The target is a glutaredoxin family protein from Macrococcus.

Target sequence, whose residues carry no prefix: MTNKLPILFTTKSCTQCQALKAQLALNNIEVEIVDAEEHPIKAAEYEVGFKVPHLVAENGDRFIGGGEGMRYISEKLGGKR

Starting antibody Fv, with heavy (H:) and light (L:) chains each numbered sequentially: VH: QVQLVQSGAEVKKPGSSVKVSCKASGGTSDYYTISWVRQAPGQGLEWMGWIFPLYDLTNYAQKFQGRVIITADESSNTAYMELNSLKSEDTAVYYCAKNDFYEGSYYDDDDFYALLIWGQGTMVTVSS VL: DIVLTQTPLSLPVSLGDQASISCRSSQSLVTEDGLTFLHWYLQKPGQSPKLLIYKVSNRASGVPDRFSGSGSGTDFTLKISRVEAEDLGVYFCSQDLLLPPVTFGAGTKLELK

Predicted starting complex, target first:
């Protein structure tokens, strides 16, 4: 059984999306990237709304914005204190 | 108004370490990064790494990996840069600079404006 | 690392002159999504750098409209339409594609003839 990848919804103009993509890559965290402008039906199915970056984790938890995206990374790395 | 205030100048011997502090004040968000950038006398700017203090996430430039340790104390809004195994070529002014991470971006107005606020700089001199 | 090459390294001017500073990147700075993270800073003597232009052509808050940025791909230009005394100092271009992300040009010293 393959694990579902987290999904990162982005747009072309989203500067914080680029920053979050870079941080995910640095930490070797694989995600499916979906442009919400190019794929509006998929964005609606995941209830993305109008905010990006919008990360939907493997378990369905939502991380909305660059700051919460960084929280996702911290949790994947074991959440250092 | 956002301000970054750094610790005072230091004179060090080769082989030792230095730890520079950078205190942020006047910010309104916990979602920010602190970068460290140095400038040798008469030279350009060299990025060393950054920290996201809220989650203690760090990135280091490859050149400094293994010698630099960037930390933060989010309760005092202070970041630290420690550079180990100092050499004479590490003589430089060390700056901290702040960049904000915004809470979500709206579709049509995601023109992220990185407001880089810089500290006053800390001169570190490494001489035998 | 992405290398940024600035020309000229020294630019002597008279007040009121137009000035033009070039920054060339060793690789394209355009992301797949069309964003370009090329910035310009001014460092006056004895001061910290200050952000002048971000993302190629956007003036930072408080920056006069005599400053303009342009370019694409690997070639970028900062222009000053009429140099004033407070414009003197060292100009740096920078890129932050993140990982290994931030590099700077060597600087261009804008100075009086």
């Amino acid at each position: 059984m393959t694990n579902k990848l987290p999904i990162l919804f982005t747009t072309k103009s989203c500067t914080q999306c680029q920053a979050l993509k870079a941080q995910l890559a640095l930490n070797n965290i694989e995600v499916e990237i979906v442009d919400a402008e190019e794929h509006p039906i998929k964005a609606a199915e995941y209830e993305v709304g109008f905010k990006v970056p919008h990360l939907v984790a493997e378990n369905g938890d939502r991380f909305i914005g660059g700051g919460e995206g960084m929280r996702y990374i911290s949790e994947k790395l074991g959440g250092k204190r | 108004q956002v301000q970054l205030v750094q610790s005072g100048a230091e004179v060090k011997k080769p082989g030792s370490s230095v730890k520079v502090s950078c205190k942020a004040s006047g910010g309104t968000s916990d979602y920010y990064t602190i970068s460290w950038v140095r400038q040798a006398p008469g030279q350009g700017l060299e990025w060393m790494g950054w920290i996201f203090p809220l989650y203690d996430l760090t990135n280091y430039a490859q050149k400094f990996q293994g010698r630099v340790i960037i930390t933060a104390d989010e309760s005092s809004n202070t970041a630290y840069m420690e550079l180990n195994s100092l050499k004479s070529e590490d003589t430089a002014v060390y700056y901290c600079a702040k960049n904000d991470f915004y809470e979500g971006s709206y579709y049509d107005d995601d023109d992220f404006y990185a407001l880089l606020i810089w500290g006053q700089g800390t001169m570190v001199t490494v001489s035998s | 690392d992405i290398v940024l090459t600035q020309t000229p390294l020294s630019l002597p001017v008279s007040l009121g002159d137009q000035a033009s500073i070039s920054c060339r990147s060793s690789q394209s700075l355009v992301t797949e999504d069309g964003l370009t993270f090329l910035h310009w800073y001014l460092q006056k003597p004895g001061q910290s750098p200050k952000l002048l232009i971000y993302k190629v052509s956007n003036r930072a808050s408080g920056v006069p409209d005599r400053f303009s940025g342009s370019g694409s791909g690997t070639d970028f230009t900062l222009k000053i339409s009429r140099v004033e005394a407070e414009d003197l100092g060292v100009y740096f271009c920078s890129q932050d594609l993140l990982l290994p992300p931030v590099t700077f040009g060597a600087g261009t010293k804008l100075e009086l003839k």

Every structure and binding outcome here is predicted by computation, and none has been measured.

## Round 1: H:Y31F + H:Y107L

H:Tyr31 in CDR-H1 rests on the target's Gly67, while H:Tyr107 in CDR-H3 lies against Thr11 and Glu37 and hydrogen-bonds to Ser13 through its backbone. Swapping both reduces predicted binding. The variant cannot be placed reliably, so its contacts are unknown. Leucine keeps the backbone groups but lacks a flat ring, which may matter, as may the hydroxyl lost at H:31.

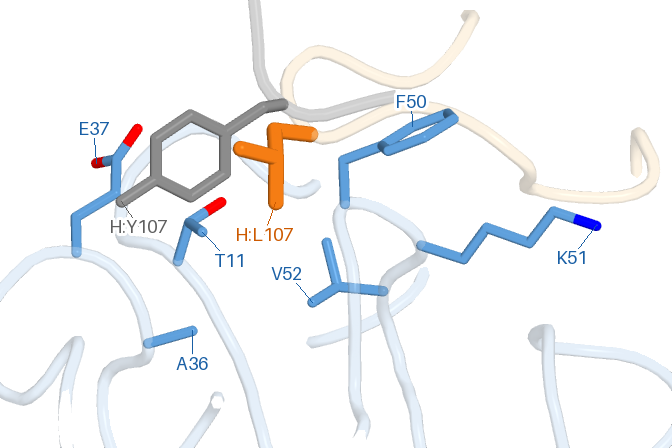
H:Y107L near Thr11, Glu37 and Phe50, with the old side chain gray, the new one orange and target residues blue. In every panel, a dashed line is a polar contact in that particular model; the discussion ignores those that don't recur across predictions.

## Round 2: H:F112S + L:F37Y + L:L97F + L:L98G

L:Phe37 contacts Thr15 and Gln18, and L:Leu98 contacts Ala19. H:Phe112 grazes Thr15 and Gln16, and L:Leu97 grazes Ala22. The combination is computed to be unfavorable, and no dependable complex emerges. All these positions face one target helix, so shrinking some side chains while enlarging others may spoil the fit along it.

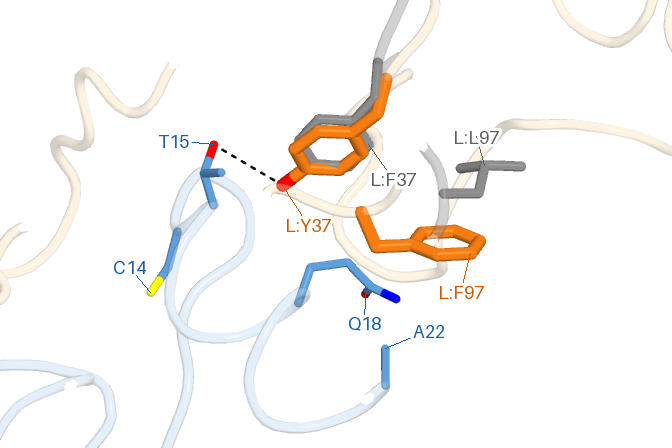
L:F37Y + L:L97F beside Thr15, Gln18 and Ala22.

## Round 3: H:Y106I + L:D33N

H:Tyr106 leans on Lys51. L:Asp33 in CDR-L1 touches Lys12, hydrogen-bonds to Gln18 and forms a salt bridge with Lys21. The variant is expected to be a weaker binder, with an uncertain position on the target. Asparagine preserves aspartate's size but not its charge, a plausible cost between two lysines, though the missing tyrosine could also be responsible.

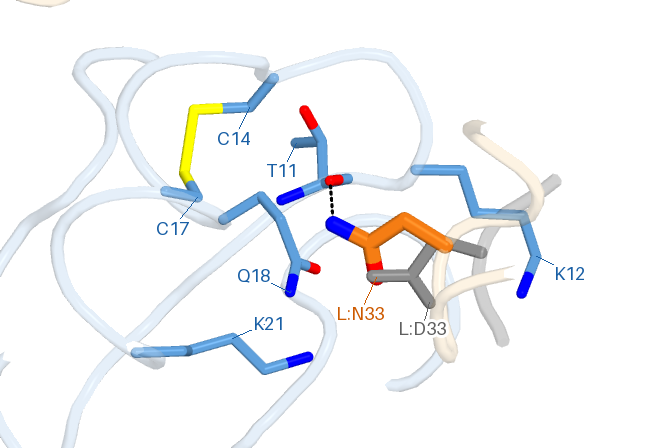
L:D33N with Lys12, Gln18 and Lys21.

## Round 4: H:N59M + H:Y106K + H:F112Q + L:F37Q

H:Asn59 in CDR-H2 hydrogen-bonds to Gln23 and touches Leu26. The aromatic residues meet Lys51 (H:Tyr106), Thr15 and Gln18 (L:Phe37) and, lightly, Thr15 and Gln16 (H:Phe112). Predicted binding is reduced, and the model settles on no clear arrangement. Flexible chains replacing rings, a polar partner withdrawn from Gln23 and a positive charge near Lys51 are all possible causes.

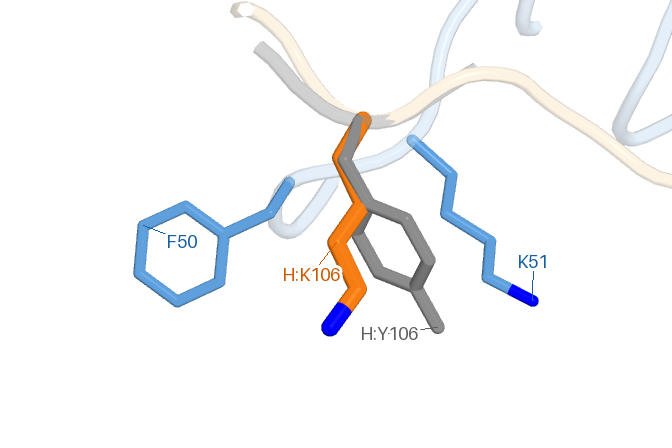
H:Y106K next to Phe50 and Lys51.

## Round 5: H:Y55Q + H:G104Y + H:S105N + L:L97V

H:Tyr55 covers Met70, Arg71 and Ser74. H:Gly104 only skims Val52, Gly65 and Gly66, H:Ser105 pairs backbone to backbone with Val52, and L:Leu97 brushes Ala22. The modelled interface improves, and this variant becomes the working design.

H:Tyr104 now hydrogen-bonds to Ser13 and sits against Cys14 and Val52, apparently filling space that glycine left empty. H:Gln55 keeps Met70 and Arg71 and bonds to Ser74 through its backbone. H:Asn105 meets Phe50, L:Val97 has no lasting contact, and H:Tyr31 spreads onto Gln16, Gly66 and Met70. The credit belongs to the swaps as a set.

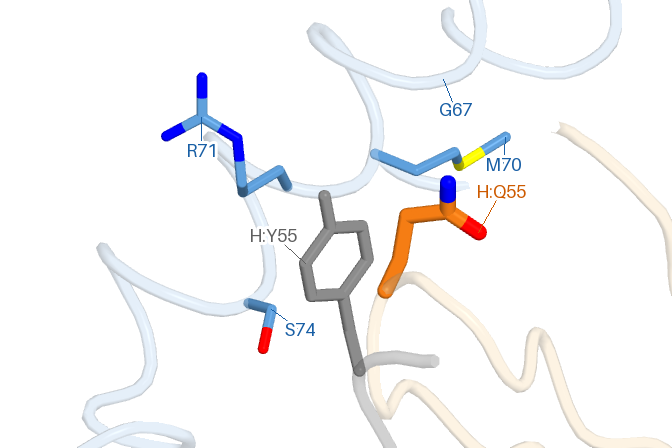
H:Y55Q facing Met70, Arg71 and Ser74.

## Round 6: H:N59I + L:P100S

H:Asn59 still hydrogen-bonds to Gln23, and L:Pro100 in CDR-L3 lightly touches Gln23 and Leu26. This pair is predicted to be highly damaging, leaving no trustworthy model of the complex. Isoleucine's side chain cannot hydrogen-bond, and removing proline may loosen the neighboring loop.

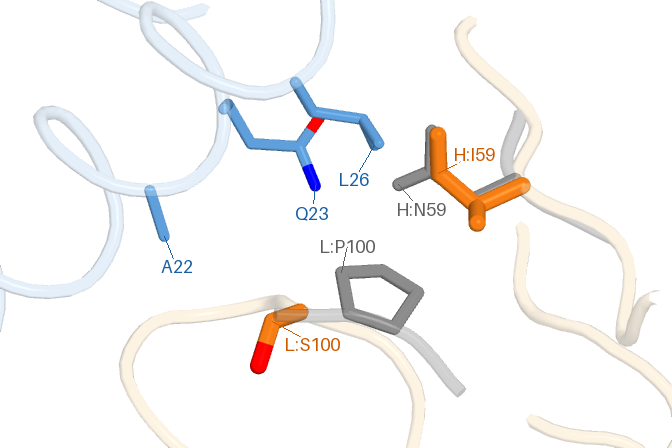
H:N59I + L:P100S near Gln23 and Leu26, with the variant laid onto the earlier design's pose.

## Round 7: H:Y31Q + H:Y102N + H:Y113L + L:E32S

H:Tyr31 spans Gln16, Gly66, Gly67 and Met70. H:Tyr102 bonds to Gln16 through its backbone, H:Tyr113 skims Thr15, and L:Glu32 has no regular partner. The modelled interface deteriorates.

H:Asn102 retains the backbone bond and H:Leu113 settles on Thr15, but H:Gln31 reaches only Gly67, and a salt bridge from H:Glu103 to Lys51 disappears. Glycines leave a flat surface that a ring probably covers better than glutamine does, although H:Phe101 picks up some of it.

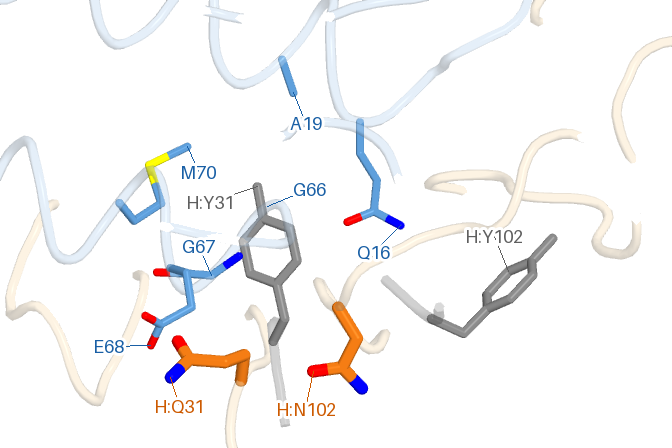
H:Y31Q + H:Y102N around Gln16, Gly66, Gly67 and Met70.

## Round 8: H:Y104Q + H:Y106W + H:D111L + L:T31L

H:Tyr104 engages Ser13, Cys14 and Val52. In the working design, H:Tyr106 nestles among Thr11, Ala36, Glu37, Phe50 and Val52, hydrogen-bonding to the backbones of Gly49 and Phe50. H:Asp111 bonds to Thr15, and L:Thr31 touches Gln18. Predicted binding is sharply reduced, with no credible placement. Tryptophan may overfill the tyrosine's niche, and neither leucine offers a polar side chain to its polar neighbor.

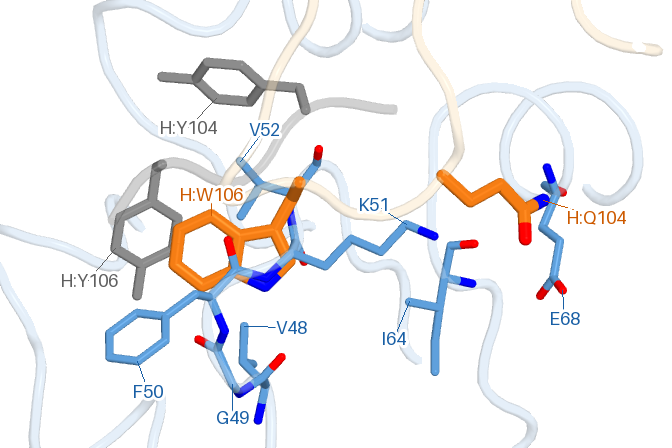
H:Y106W + H:Y104Q near Gly49, Phe50 and Val52, superimposed on the earlier design's pose.

## Round 9: H:Y104L + H:Y107G + H:Y113T + L:E32D

These swaps replace the tyrosines that meet Ser13, Cys14 and Val52 (H:104), Phe50 (H:107) and the edge of Thr15 (H:113), along with the unengaged L:Glu32. A much weaker binder is expected, and its orientation is unresolved. Stripping so much aromatic surface from CDR-H3 probably costs both contact area and loop shape.

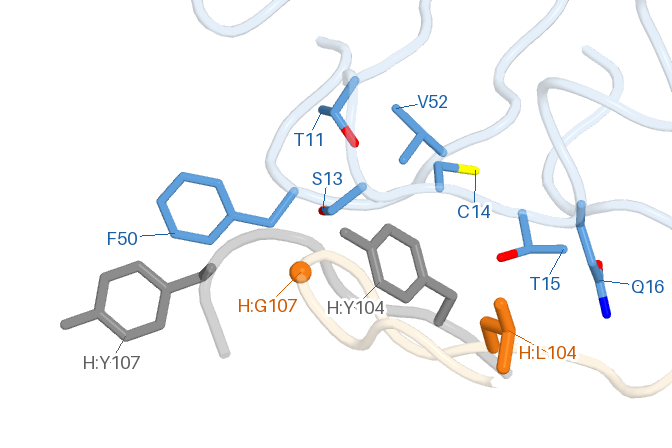
H:Y104L + H:Y107G with Ser13, Cys14, Phe50 and Val52.

## Round 10: H:E103K + L:L98G

H:Glu103 forms a salt bridge with Lys51, while L:Leu98 just reaches Ala22. Together, the swaps are computed to be unfavorable.

H:Lys103 finds a salt bridge with Glu68 and a backbone pairing with Gly66, and L:Gly98 skims Thr15 and Ala19. The reversed charge thus has a partner, but H:Tyr31 loses Gln16, Gly66 and Met70, which may outweigh the gains.

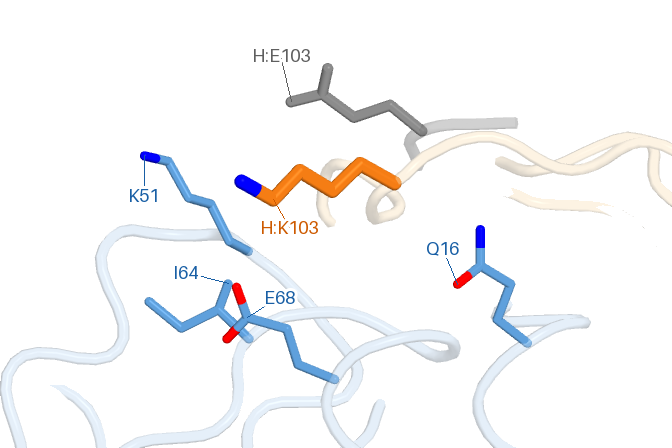
H:E103K with Lys51, Ile64 and Glu68.

## Round 11: H:Q55I + H:Y106F + H:D109N + L:L99I

H:Gln55 contacts Met70, Arg71 and Ser74, and H:Tyr106 occupies its niche beside Gly49 and Phe50. L:Leu99 rests on Ala22, and H:Asp109 has no stable contact. The modelled interface deteriorates markedly.

H:Phe106 fills the same niche but loses the bond to Gly49, presumably for want of a hydroxyl. H:Ile55 touches only Ser74, L:Ile99 keeps Ala22, and H:Tyr31 again retreats. Lost hydrogen bonds and thinner coverage of Met70's helix likely add up.

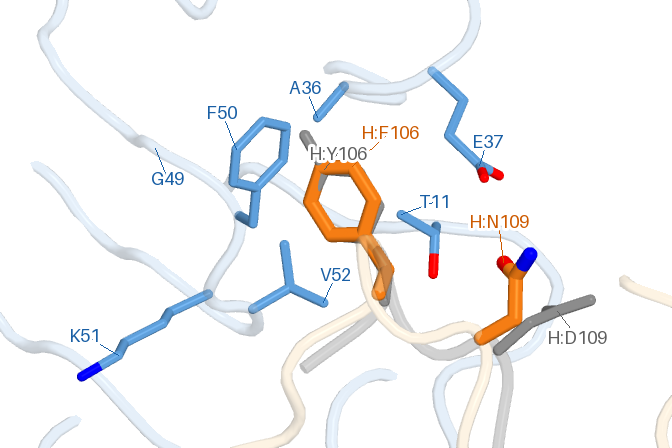
H:Y106F + H:D109N with Glu37, Gly49, Phe50 and Val52.

## Round 12: H:Y102V + H:Y106H + H:Y107F + L:L98T

H:Tyr102 makes its backbone bond to Gln16, H:Tyr106 and H:Tyr107 both contact Phe50, and L:Leu98 grazes Ala22. The set is predicted to be severely damaging, and no convincing complex forms in the model. Histidine is shorter than tyrosine and may fall short of Gly49, but the swaps cannot be separated.

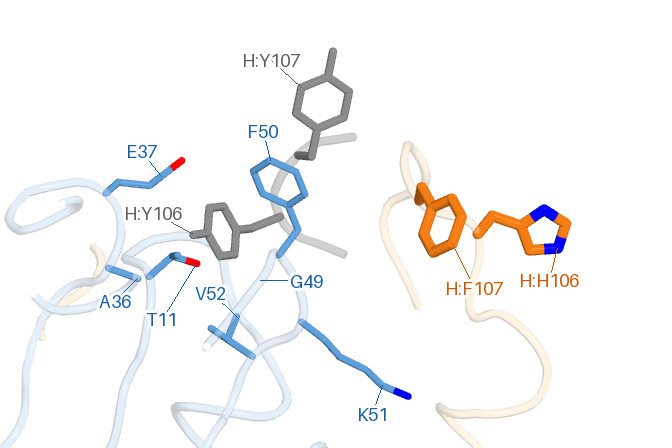
H:Y106H + H:Y107F near Gly49 and Phe50, overlaid on the earlier design's pose.

## Round 13: H:Y104D + H:L115Q + L:V30E + L:T31D

H:Tyr104 lies by Ser13, Cys14 and Val52, and L:Thr31 by Gln18; H:Leu115 and L:Val30 make no consistent contact. Predicted binding is greatly reduced, with the docking left uncertain. A small carboxylate seems a poor substitute for a ring against cysteine and valine, and extra acids may strain the already acidic CDR-L1.

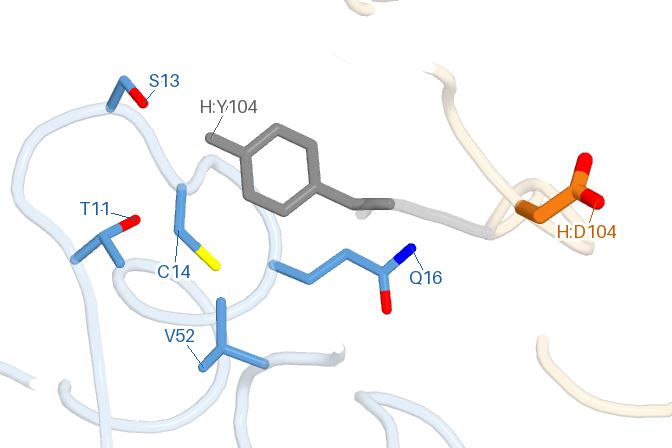
H:Y104D near Ser13, Cys14 and Val52, with the variant set onto the earlier design's pose.

## Round 14: H:Q55Y + H:Y104D + H:N105S + L:L98F

Two swaps restore starting residues, at H:Gln55 (on Met70, Arg71 and Ser74) and H:Asn105 (on Phe50). The others replace H:Tyr104, beside Cys14, and L:Leu98, at the edge of Ala22. This variant is expected to bind more weakly.

The antibody shifts on the target. H:Tyr55 covers the same stretch without the backbone bond, and L:Phe98 meets Ala22. H:Ser105 makes only glancing contacts and H:Asp104 none that persist, suggesting that the ring at H:104 helps seat the loop.

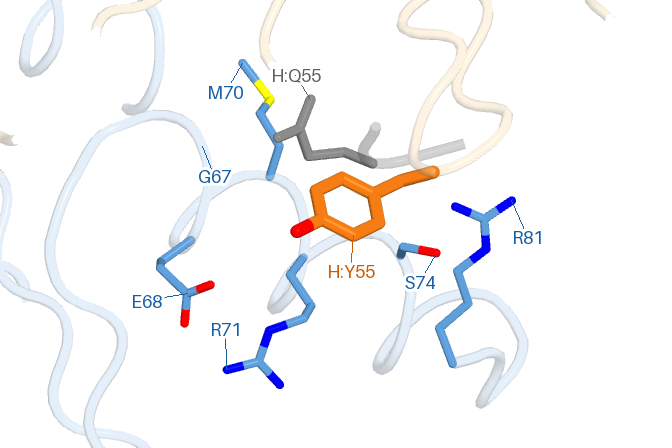
H:Q55Y against Met70, Arg71 and Ser74.

## Round 15: H:N59R + H:Y107F

H:Asn59 bonds to Gln23, and H:Tyr107 rests on Phe50. Predicted binding is reduced. H:Phe107 retains its contact, whereas H:Arg59 finds no steady partner, and H:Tyr31 trades Gln16, Gly66 and Met70 for Glu68. Arginine can donate hydrogen bonds but may be too long for the spacing that asparagine suits.

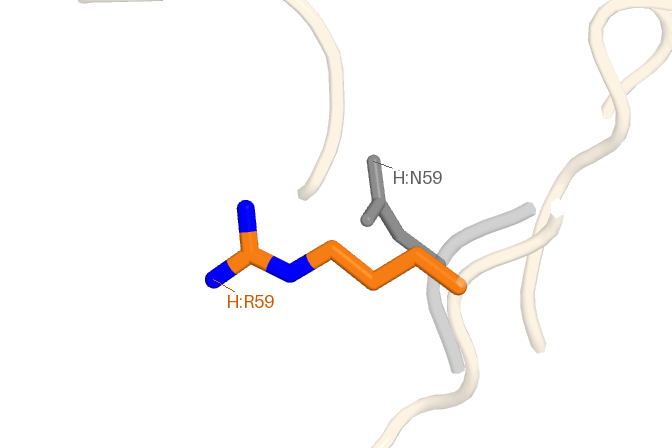
H:N59R with the old binder laid onto the new pose, and no target residue close enough to draw.

## Round 16: H:W50N + H:L116D

H:Trp50 in CDR-H2 only brushes Gln23, and H:Leu116 in CDR-H3 does not engage the target. The pair is predicted to be advantageous and joins the working design. Neither new residue makes a lasting target contact, so the contacts do not explain the gain; an indirect effect on loop shape is possible.

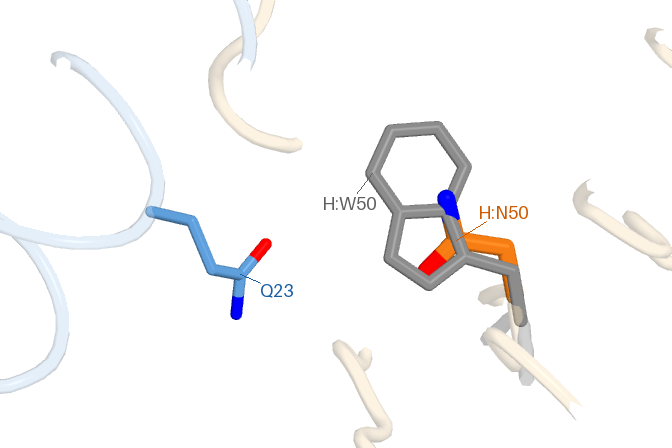
H:W50N near Gln23.

## Round 17: H:D56T + H:N59I

H:Asp56 lies just within reach of Arg81, and H:Asn59 keeps its bond to Gln23. The change is computed to be strongly unfavorable. H:Thr56 still grazes Arg81, but H:Ile59 merely skims Gln23 and Leu26, and H:Tyr31 gives up Gln16, Gly66 and Met70 while bonding to Glu68. Every variant lacking H:Asn59 has fared worse, which points to its hydrogen bond, although it was never swapped alone.

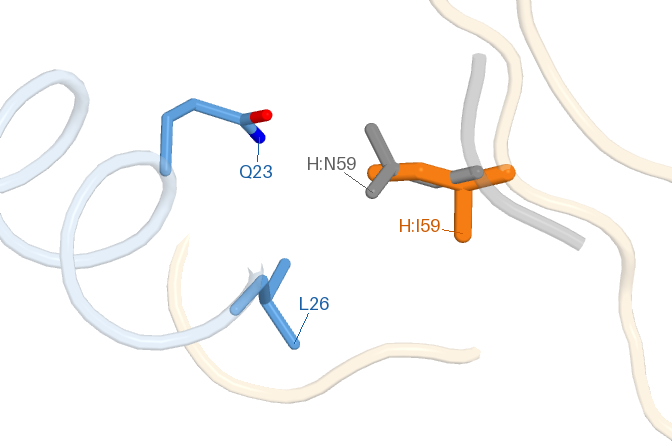
H:N59I beside Gln23 and Leu26.

## Round 18: H:T33I + H:E103K + L:G34D + L:L98G

H:Glu103 is salt-bridged to Lys51, and L:Leu98 now contacts Gln18 and Ala19. H:Thr33 and L:Gly34 have no regular target partners. Predicted binding is improved, and these swaps are carried forward.

H:Lys103 pairs backbone to backbone with Gly66, while the other new residues make no steady contact. H:Tyr104 leaves Ser13 and Cys14 for Lys51, H:Asn105 reaches Cys14, and H:Gln55 gains Gly67. Unlike in round 10, which also tried H:E103K + L:L98G, H:Tyr31 keeps its broad footprint. The difference presumably comes from the accompanying swaps or those of round 16.

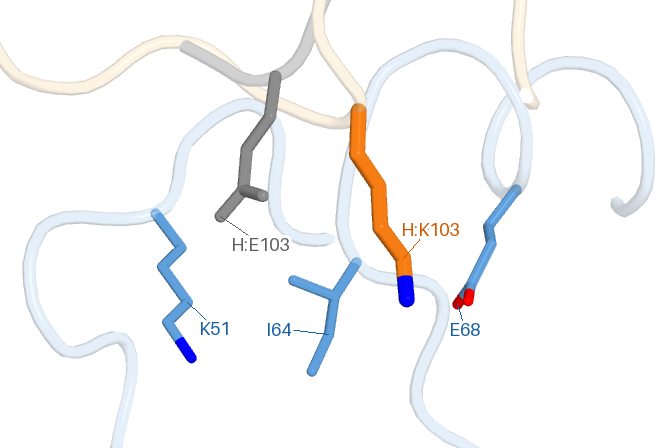
H:E103K with Lys51, Ile64 and Glu68.

## What the predictions favor

The best design combines rounds 5, 16 and 18. It has a confidently modelled interface and is expected to be a much stronger binder than the start.

Final sequence: VH: QVQLVQSGAEVKKPGSSVKVSCKASGGTSDYYIISWVRQAPGQGLEWMGNIFPLQDLTNYAQKFQGRVIITADESSNTAYMELNSLKSEDTAVYYCAKNDFYKYNYYDDDDFYALDIWGQGTMVTVSS VL: DIVLTQTPLSLPVSLGDQASISCRSSQSLVTEDDLTFLHWYLQKPGQSPKLLIYKVSNRASGVPDRFSGSGSGTDFTLKISRVEAEDLGVYFCSQDVGLPPVTFGAGTKLELK

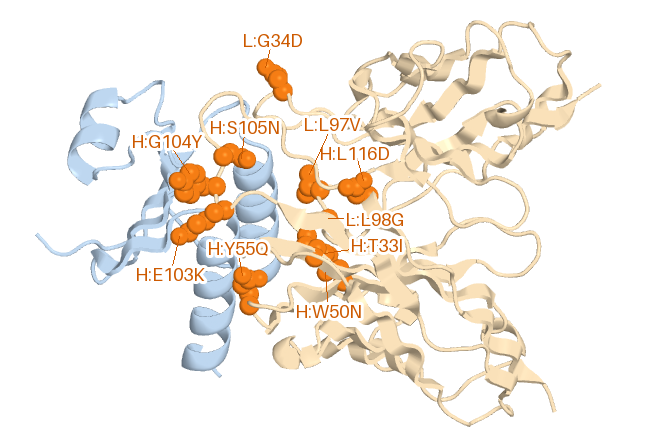
The final complex, with the target pale blue, the binder pale orange and side chains that differ from the start as orange spheres.

The predictions favor aromatic CDR-H3 residues against the target's loops: H:Tyr104 on Lys51, H:Tyr106 on Phe50, and H:Tyr107, which now fills the niche among Thr11, Ala36, Glu37, Phe50 and Val52. Between them, H:Asn105 hydrogen-bonds to the backbones of Thr15, Gln16 and Val52. The surface around Gly66, Gly67 and Met70 suits a flat ring at H:Tyr31, supported by H:Phe52, H:Leu57 and an H:Gln55 that both lies along the helix and bonds to Gly67's backbone.

The helix from Thr15 to Leu26 calls for mixed chemistry. Its polar partners include H:Asp111 at Thr15 and Gln16, the short amide of H:Asn59 at Gln23, and a negative charge at L:Asp33 for Lys21. H:Tyr113, L:Phe37, L:Val97 and L:Leu99 supply nonpolar cover.

The models discourage replacing the CDR-H3 tyrosines, placing an acid at H:104, putting a hydrophobic or long side chain at H:59, and accepting changes that pull H:Tyr31 off Gly66 and Met70. Because every swap was tried in company, these preferences remain inferences, and a swap that accompanies a predicted loss in one setting can be part of a gain in another.